The target is a bacterial DUF3303 domain-containing protein, or possibly a single domain of it, and the binder is a nanobody of 119 residues.

Target sequence: MLMIWHMEHRHTGETCFSGDEAKKALWDQAIESAKENGVTVLQFLVNASAHRFFFVIEAPDYDSIEETFGRCKTLGELEITPVRNW

Starting nanobody: EVQLVESGGGVVQPGGSLRLSCAASGSASDLIATAWYRQAPGKQRELVALISGIGKITSADSVKGRFTISRVNAKDTVYLQMNSLRPEDTALYYCYMFFFRRGSLQEYWGQGTLVTVSS

Modelled complex:
């Protein structure tokens, strides 16, 4: 049974990596690996001025999300919250 | 620990070509990206070209169409083919590799190989 989750990534102006193609490649790699872990990215939105990424994802459990995105914690915080449709 | 060894730099006339290579002397598994950067005298180090672990290539606008980055996965070797060289390409060129292993990000830089473009 697939569940819906909200995942927020947050960093700061001091830790921003918008000009760092290598660090952006880590995020690209994580997103690309999602399907093989049973994770589907339904929405990916960015507020660049606030240094935040917002994801709506479909995944069977927390462990599959951690396997996909967990390493991105090296670039800022991740907050992962189970949600459902209104 | 990974050590990077660059080669292929030298003196070349404008319009000439050089091929830079970089070999990793350790395990290169878990590679996120590999790249070439350059630093000319009095300037900040800049990205020249990057190839990610998933094959996405990014190049500086100043070198698009002239420089090509490529990677040989079996040998953990990255190349920069530099064509139509110009005097403004004169710089120290650095190999860069970026890994995620054992829970952390690890960056490695070569010592640099000098490219001089002059008549």
């Amino acid at each position: 049974m697939l569940m819906i989750w909200h995942m927020e990534h947050r960093h700061t102006g001091e830790t921003c990596f918008s000009g760092d193609e290598a660090k952006k490649a880590l995020w690209d790699q994580a997103i690309e690996s999602a399907k093989e872990n049973g994770v589907t990215v339904l929405q990916f939105l960015v507020n660049a001025s606030a240094h935040r990424f917002f994801f709506v994802i479909e995944a069977p459990d927390y462990d599959s999300i951690e396997e996909t995105f967990g390493r991105c914690k090296t670039l800022g915080e991740l907050e992962i919250t189970p949600v459902r449709n209104w | 620990e990974v050590q990077l060894v660059e080669s292929g730099g030298g003196v070349v006339q404008p319009g000439g070509s050089l091929r830079l290579s970089c070999a990793a002397s350790g395990s290169a598994s878990d590679l996120i990206a590999t790249a070439w950067y350059r630093q000319a005298p009095g300037k900040q180090r800049e990205l020249v070209a990057l190839i990610s672990g998933i094959g996405k290539i990014t190049s500086a606008d100043s070198v698009k169409g002239r420089f090509t980055i490529s990677r040989v996965n079996a040998k953990d070797t990255v190349y920069l083919q530099m064509n139509s060289l110009r005097p403004e390409d004169t710089a120290l060129y650095y190999c860069y590799m970026f890994f995620f292993r054992r829970g952390s990000l690890q960056e490695y830089w070569g010592q640099g190989t000098l490219v001089t473009v002059s008549s």

Residues are numbered sequentially along each chain, not by an antibody scheme. The site is helical, comprising target E21, A22, K23, A25, L26, D28, Q29 and E32 in one stretch and R71, T74 and L75 in another, so it mixes nonpolar surface with charged and polar side chains. All structures and outcomes here come from computation, with nothing measured in an assay. Every change is made in the nanobody, on the best design so far.

## Variant 1: A33→R

Binder A33, in CDR1, rests against target A22. Carrying A33→R, the nanobody is predicted to bind far more weakly than the starting design. It has no reliable modelled position on the target, probably because a long, charged arginine cannot fit where a methyl group sat.

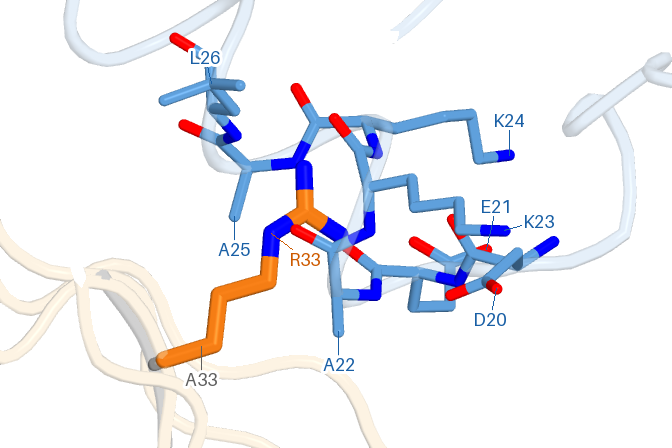
A33→R laid onto the earlier pose near target E21, A22 and A25, with the old side chain gray, the new one orange and target residues blue. Each close-up shows one of several predicted models, with close polar atoms joined by dashes; the description keeps to bonds found in a majority of the models.

## Variant 2: Y96→D + F98→R

In CDR3, Y96 touches target A22, and F98 touches A22 and K23. Against the best design so far, this variant loses heavily on predicted affinity. No dependable complex emerges. Replacing both rings with charges plausibly strips the nonpolar cover from target A22.

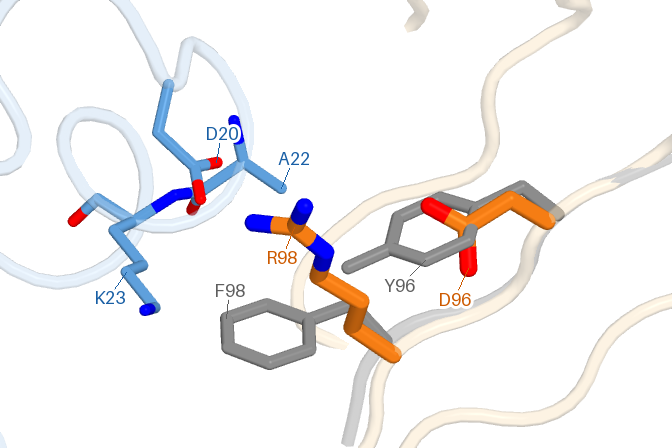
Y96→D + F98→R laid onto the earlier pose, beside target D20, A22 and K23.

## Variant 3: Y96→D + F98→Y + G103→R

The same rings over target A22 change, along with CDR3's G103, which grazes target T74. Predicted engagement with the target fades. D96 makes no lasting contact, Y98 keeps target A22 but not K23, and R103 still only grazes T74. Binder F100 gains target L26, while binder L47 and L105 let go of E21 and T74. Losing the ring at 96 may contribute, but is not tested alone.

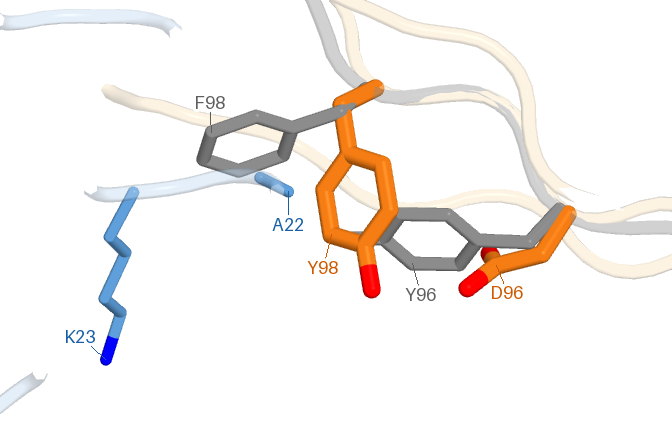
Y96→D + F98→Y beside target A22 and K23.

## Variant 4: I32→F

CDR1's I32 lies against target A25 and L26. Swap in I32→F and the nanobody is expected to be a much weaker binder. Its placement becomes uncertain, suggesting that this nonpolar patch has too little room for a phenyl ring.

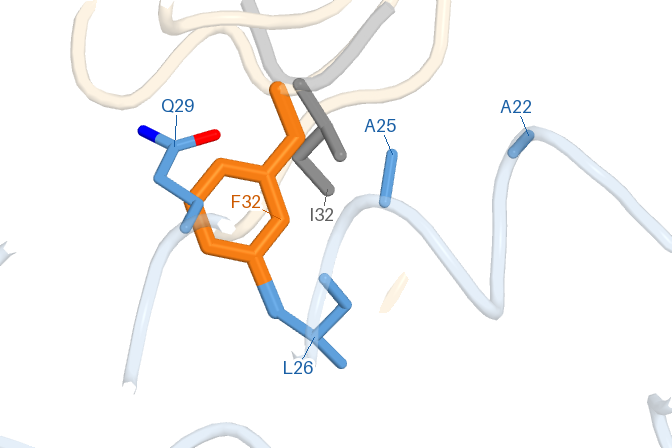
I32→F among target A22, A25, L26 and Q29.

## Variant 5: I32→V + Y96→L

Binder I32 covers target A25 and L26, and binder Y96 meets A22. With both made smaller, the nanobody underperforms the best design so far in modelled binding. V32 keeps its partners, but L96 has no stable contact. Binder L50, F98 and L105 lose target A22, K23 and T74 respectively, while F100 gains L26 and L105 gains A22. The contacts point to position 96 as the likelier cost.

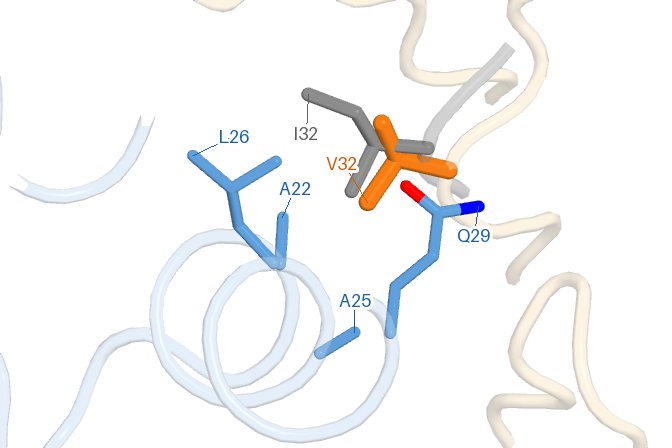
I32→V beside target A25 and L26.

## Variant 6: I32→S + I54→H + T58→Y

Binder I32 touches target A25 and L26. In CDR2, I54 lies along target D28, Q29 and E32, and T58 meets E21. On computed affinity, the variant falls far behind. No trustworthy bound arrangement is found. Serine may be too small and polar for its patch, though either new ring could also interfere.

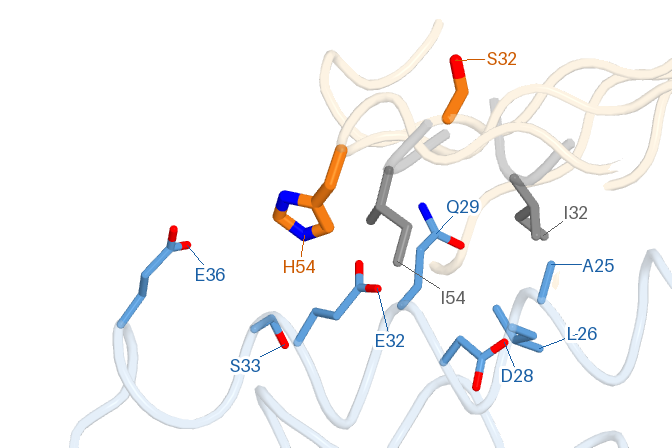
I32→S + I54→H near target A25, L26, D28, Q29 and E32.

## Variant 7: G53→A

CDR2's G53 just brushes target Q29. With G53→A, engagement is predicted to intensify, and the change is carried forward. A53 also only brushes Q29, so contacts do not explain the gain. Alanine allows fewer backbone conformations than glycine and may steady the loop.

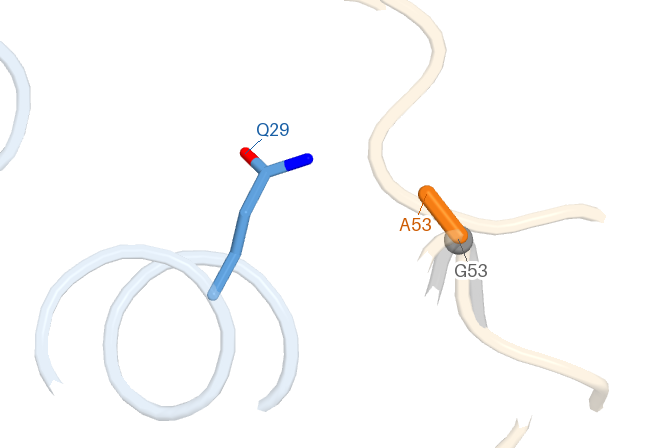
G53→A beside target Q29.

## Variant 8: L50→I + G103→S

CDR2's L50 sits against target E21 and A22, while binder G103 skims T74. Swap in this pair and predicted binding stays about level, so neither change is kept. The contacts persist, suggesting that position 50 accepts another aliphatic side chain of the same size.

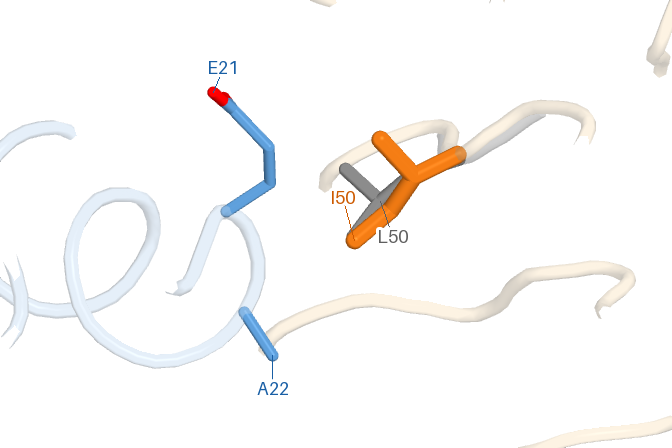
L50→I beside target E21 and A22.

## Variant 9: F98→L

Binder F98 leans on target A22 and K23. The nanobody carrying F98→L roughly matches the best design so far in computed binding and does not replace it. L98 holds the same partners, and binder A33 picks up target A22. Nonpolar bulk seems sufficient here, even without a ring.

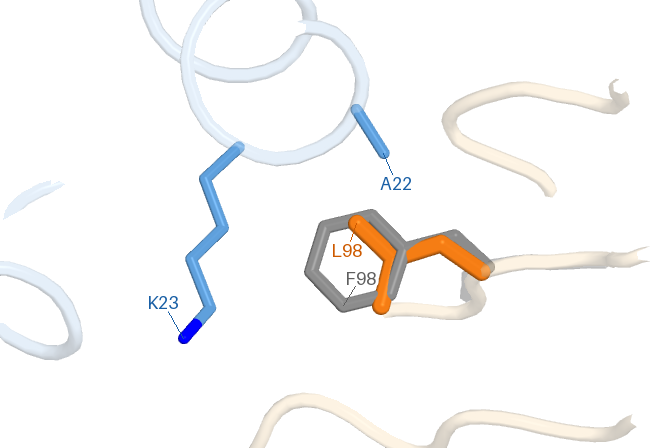
F98→L beside target A22 and K23.

## Variant 10: L31→P

CDR1's L31 makes a backbone hydrogen bond to target Q29. The L31→P variant about ties on predicted affinity and is set aside. P31 has no persistent contact, while binder A33 gains target A22. The hydrogen bond may be dispensable, or proline's rigidity may offset its loss.

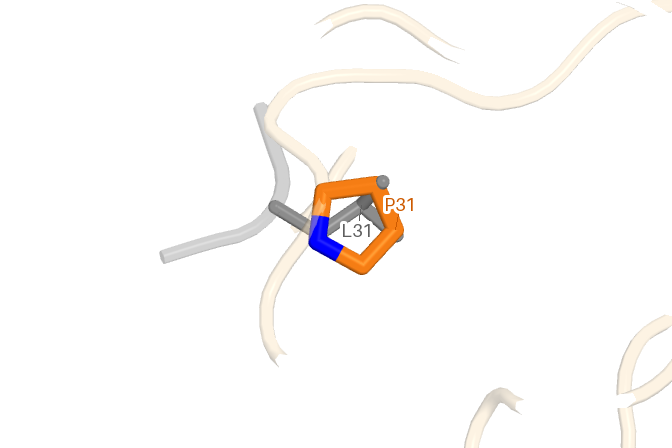
L31→P, with no target residue near enough to draw.

## Variant 11: I54→F + F100→L

Binder I54 spans target D28, Q29 and E32, and CDR3's F100 now rests on R71 and T74. Modelled engagement fades sharply. F54 loses target D28, L100 loses T74, and binder L105 comes off L75. A ring may fit poorly at 54 while leucine reaches less far at 100, but their shares cannot be separated here.

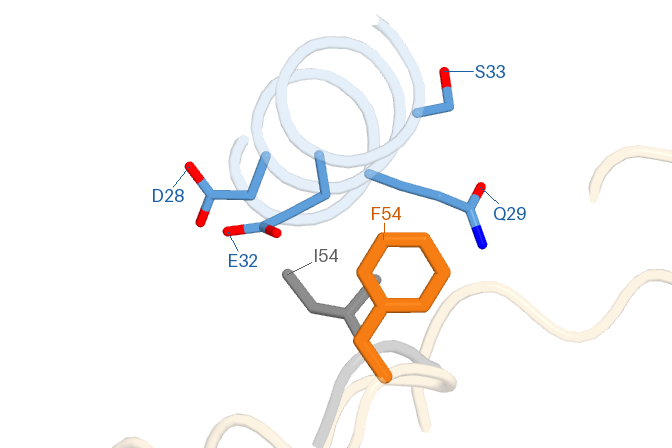
I54→F along target D28, Q29, E32 and S33.

## Variant 12: I32→F + L50→W + I54→F

Binder I32 contacts target A25 and L26, L50 contacts E21 and A22, and I54 contacts D28, Q29 and E32. Swap in these aromatics and the result is a far weaker predicted binder. The nanobody cannot be placed with confidence. Crowding is a likely cause, and I32→F already had this effect alone.

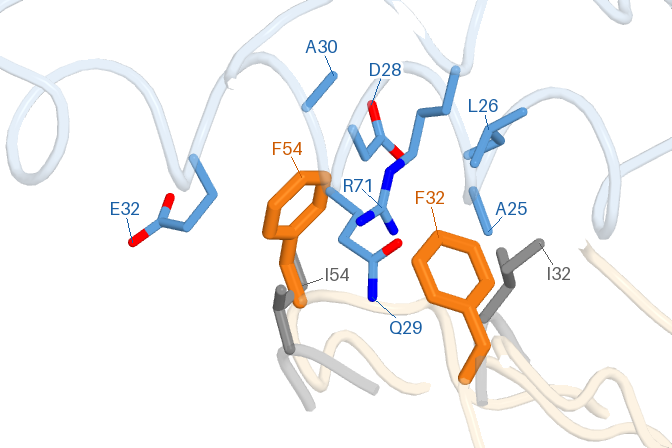
I32→F + I54→F laid onto the earlier pose near target A25, L26, D28, Q29 and E32.

## Variant 13: L50→G + L105→I

Binder L50 covers target E21 and A22, and CDR3's L105 meets T74 and L75. With these changes, the nanobody greatly underperforms the best design so far in predicted binding. Its position is unresolved. Removing the side chain at 50 probably leaves a gap, although the altered branching at 105 may matter too.

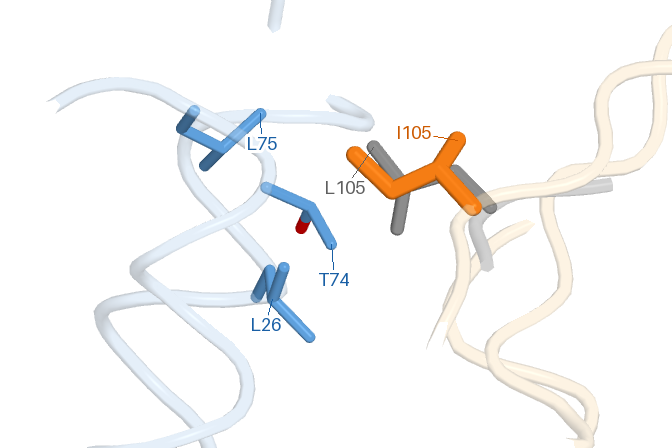
L105→I near target L26, T74 and L75.

## Variant 14: A28→L + I32→V + T58→V

CDR1's A28 has no regular target contact, binder I32 touches target A25 and L26, and binder T58 touches E21. This variant wins on predicted affinity, and all three changes join G53→A. Their contacts stay as before, and binder L105 loses target L75, so the gain has no clear structural explanation or single source. V32's presence here does strengthen the suspicion that Y96→L hurt variant 5.

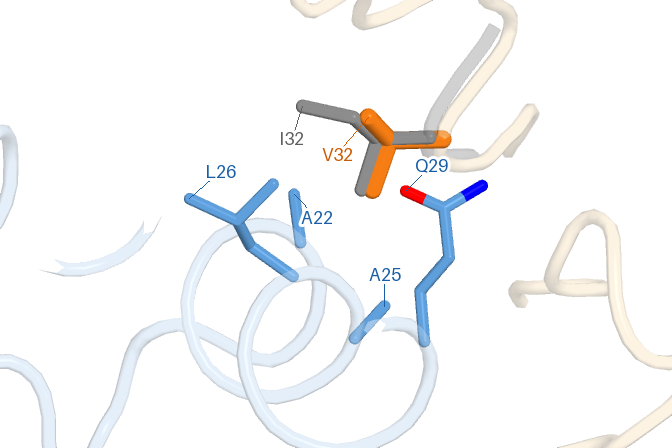
I32→V among target A22, A25, L26 and Q29.

## Variant 15: V32→T + A33→V + F98→Y

Binder V32 sits on target A25 and L26, A33 now lightly touches A25, and F98 meets A22 and K23. Engagement is expected to drop steeply. No convincing complex forms in the prediction. New hydroxyls near nonpolar surface, or extra bulk at 33, could be responsible.

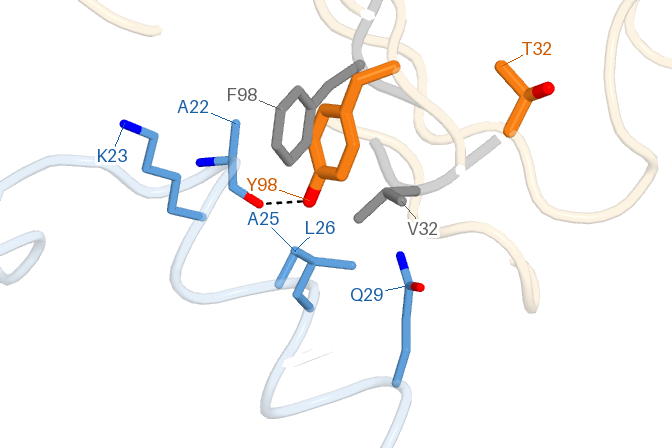
V32→T + F98→Y near target A22, K23, A25 and L26.

## Variant 16: A53→T + I54→N + F100→Y

Binder A53 grazes target Q29, I54 lies along D28, Q29 and E32, and F100 covers L26, R71 and T74. Swap these in and modelled binding is about the same, so none is kept. T53 hydrogen-bonds to target Q29, and N54 hydrogen-bonds to and rests on E32 but leaves D28 and Q29. Y100 keeps its partners, and the backbone bond to target Q29 moves from binder L31 to V32. The polar bonds may merely repay the lost packing.

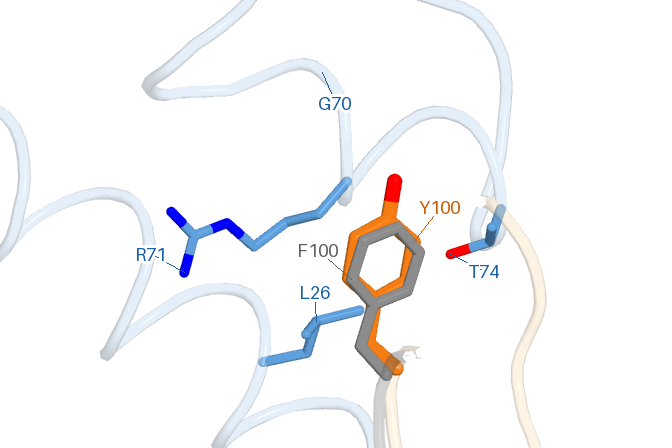
F100→Y near target L26, R71 and T74.

## Variant 17: V32→F

Binder V32 nestles against target A25 and L26. Carrying V32→F, the nanobody falls far short of the best design so far in computed binding. As in variant 4, it finds no settled placement, reinforcing the inference that space here is limited.

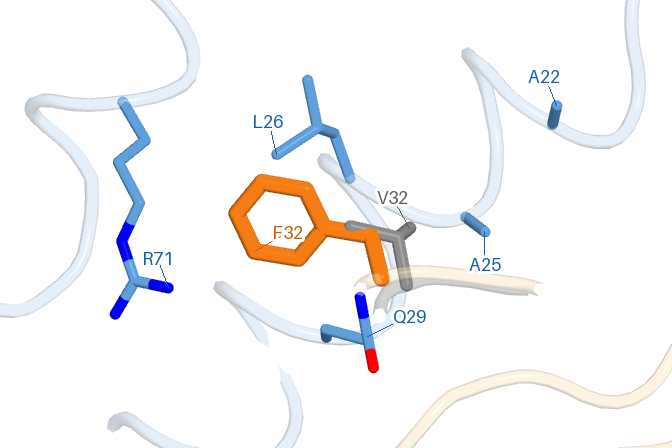
V32→F among target A22, A25, L26, Q29 and R71.

## Variant 18: F100→L

Binder F100 reaches target L26, R71 and T74. Against the best design so far, F100→L loses on predicted affinity. L100 retains target L26 and R71 but misses T74, so a broad ring probably spans this surface better. The larger fall in variant 11 hints that I54→F carried its own cost.

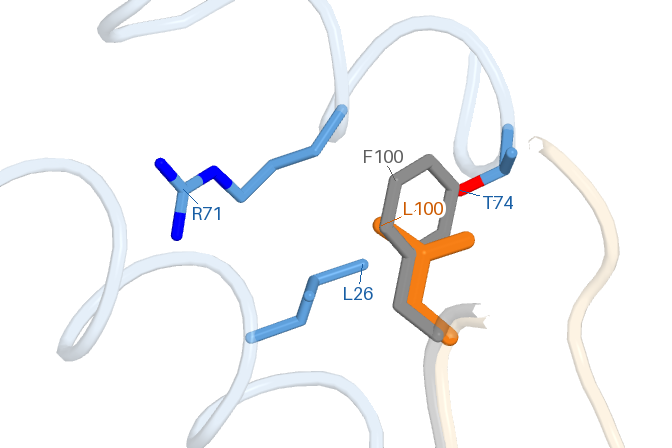
F100→L beside target L26, R71 and T74.

## Variant 19: F98→L + F100→Y

Binder F98 touches target A22 and K23, and F100 touches L26, R71 and T74. Engagement is predicted to strengthen, and both changes are kept. L98 retains target A22 and Y100 retains R71 and T74, while binder A33 gains A22 and L105 takes over L26. Each change appeared earlier in a tie, so the benefit may come from joint repacking of CDR3 or depend on the surrounding sequence.

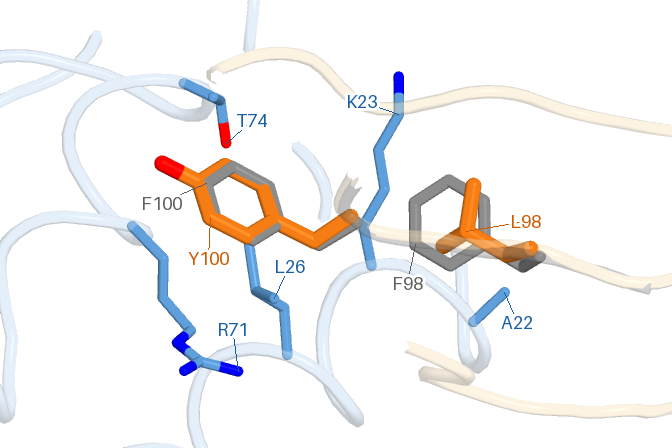
F98→L + F100→Y near target A22, K23, L26, R71 and T74.

## The resulting design

Variant 19 is the best overall, carrying A28→L + I32→V + G53→A + T58→V + F98→L + F100→Y. It is predicted to bind far better than the start, with a confidently modelled interface.

Final nanobody: EVQLVESGGGVVQPGGSLRLSCAASGSLSDLVATAWYRQAPGKQRELVALISAIGKIVSADSVKGRFTISRVNAKDTVYLQMNSLRPEDTALYYCYMLFYRRGSLQEYWGQGTLVTVSS

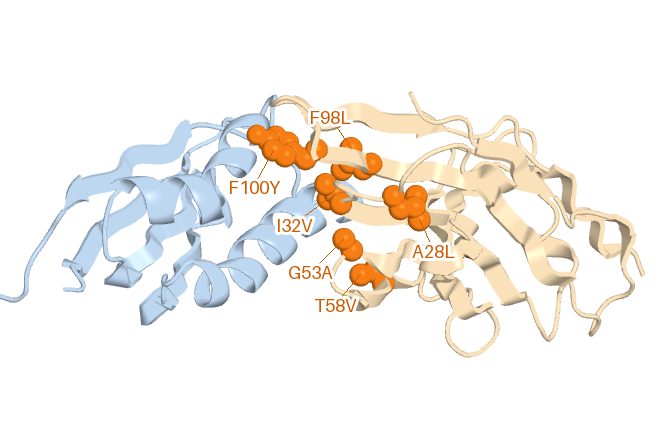
The whole final complex, with the target pale blue, the binder pale orange and side chains that differ from the start as orange spheres.

## What this target wants

The predictions favor closely fitted, mostly nonpolar cover over target A22, A25 and L26. On the binder, that means valine or isoleucine at 32, alanine at 33, leucine or isoleucine at 50, tyrosine at 96, and leucine or phenylalanine at 98. They also favor an aromatic ring at 100 against target R71 and T74, and alanine over glycine at 53.

Around this core, binder L47 and V58 meet target E21, binder L105 touches L26 and T74, and binder K56 forms a salt bridge with D28, though L47 and K56 are never varied. Isoleucine suits position 54 along target D28, Q29 and E32, and a hydrogen-bonding asparagine is tolerated alongside other changes.

The clearest things to avoid, on these predictions, are phenylalanine at 32, arginine at 33 and leucine at 100. Combined changes also caution, less directly, against polar residues at 32, glycine or tryptophan at 50, rings at 54, replacing Y96, and arginine or tyrosine at 98.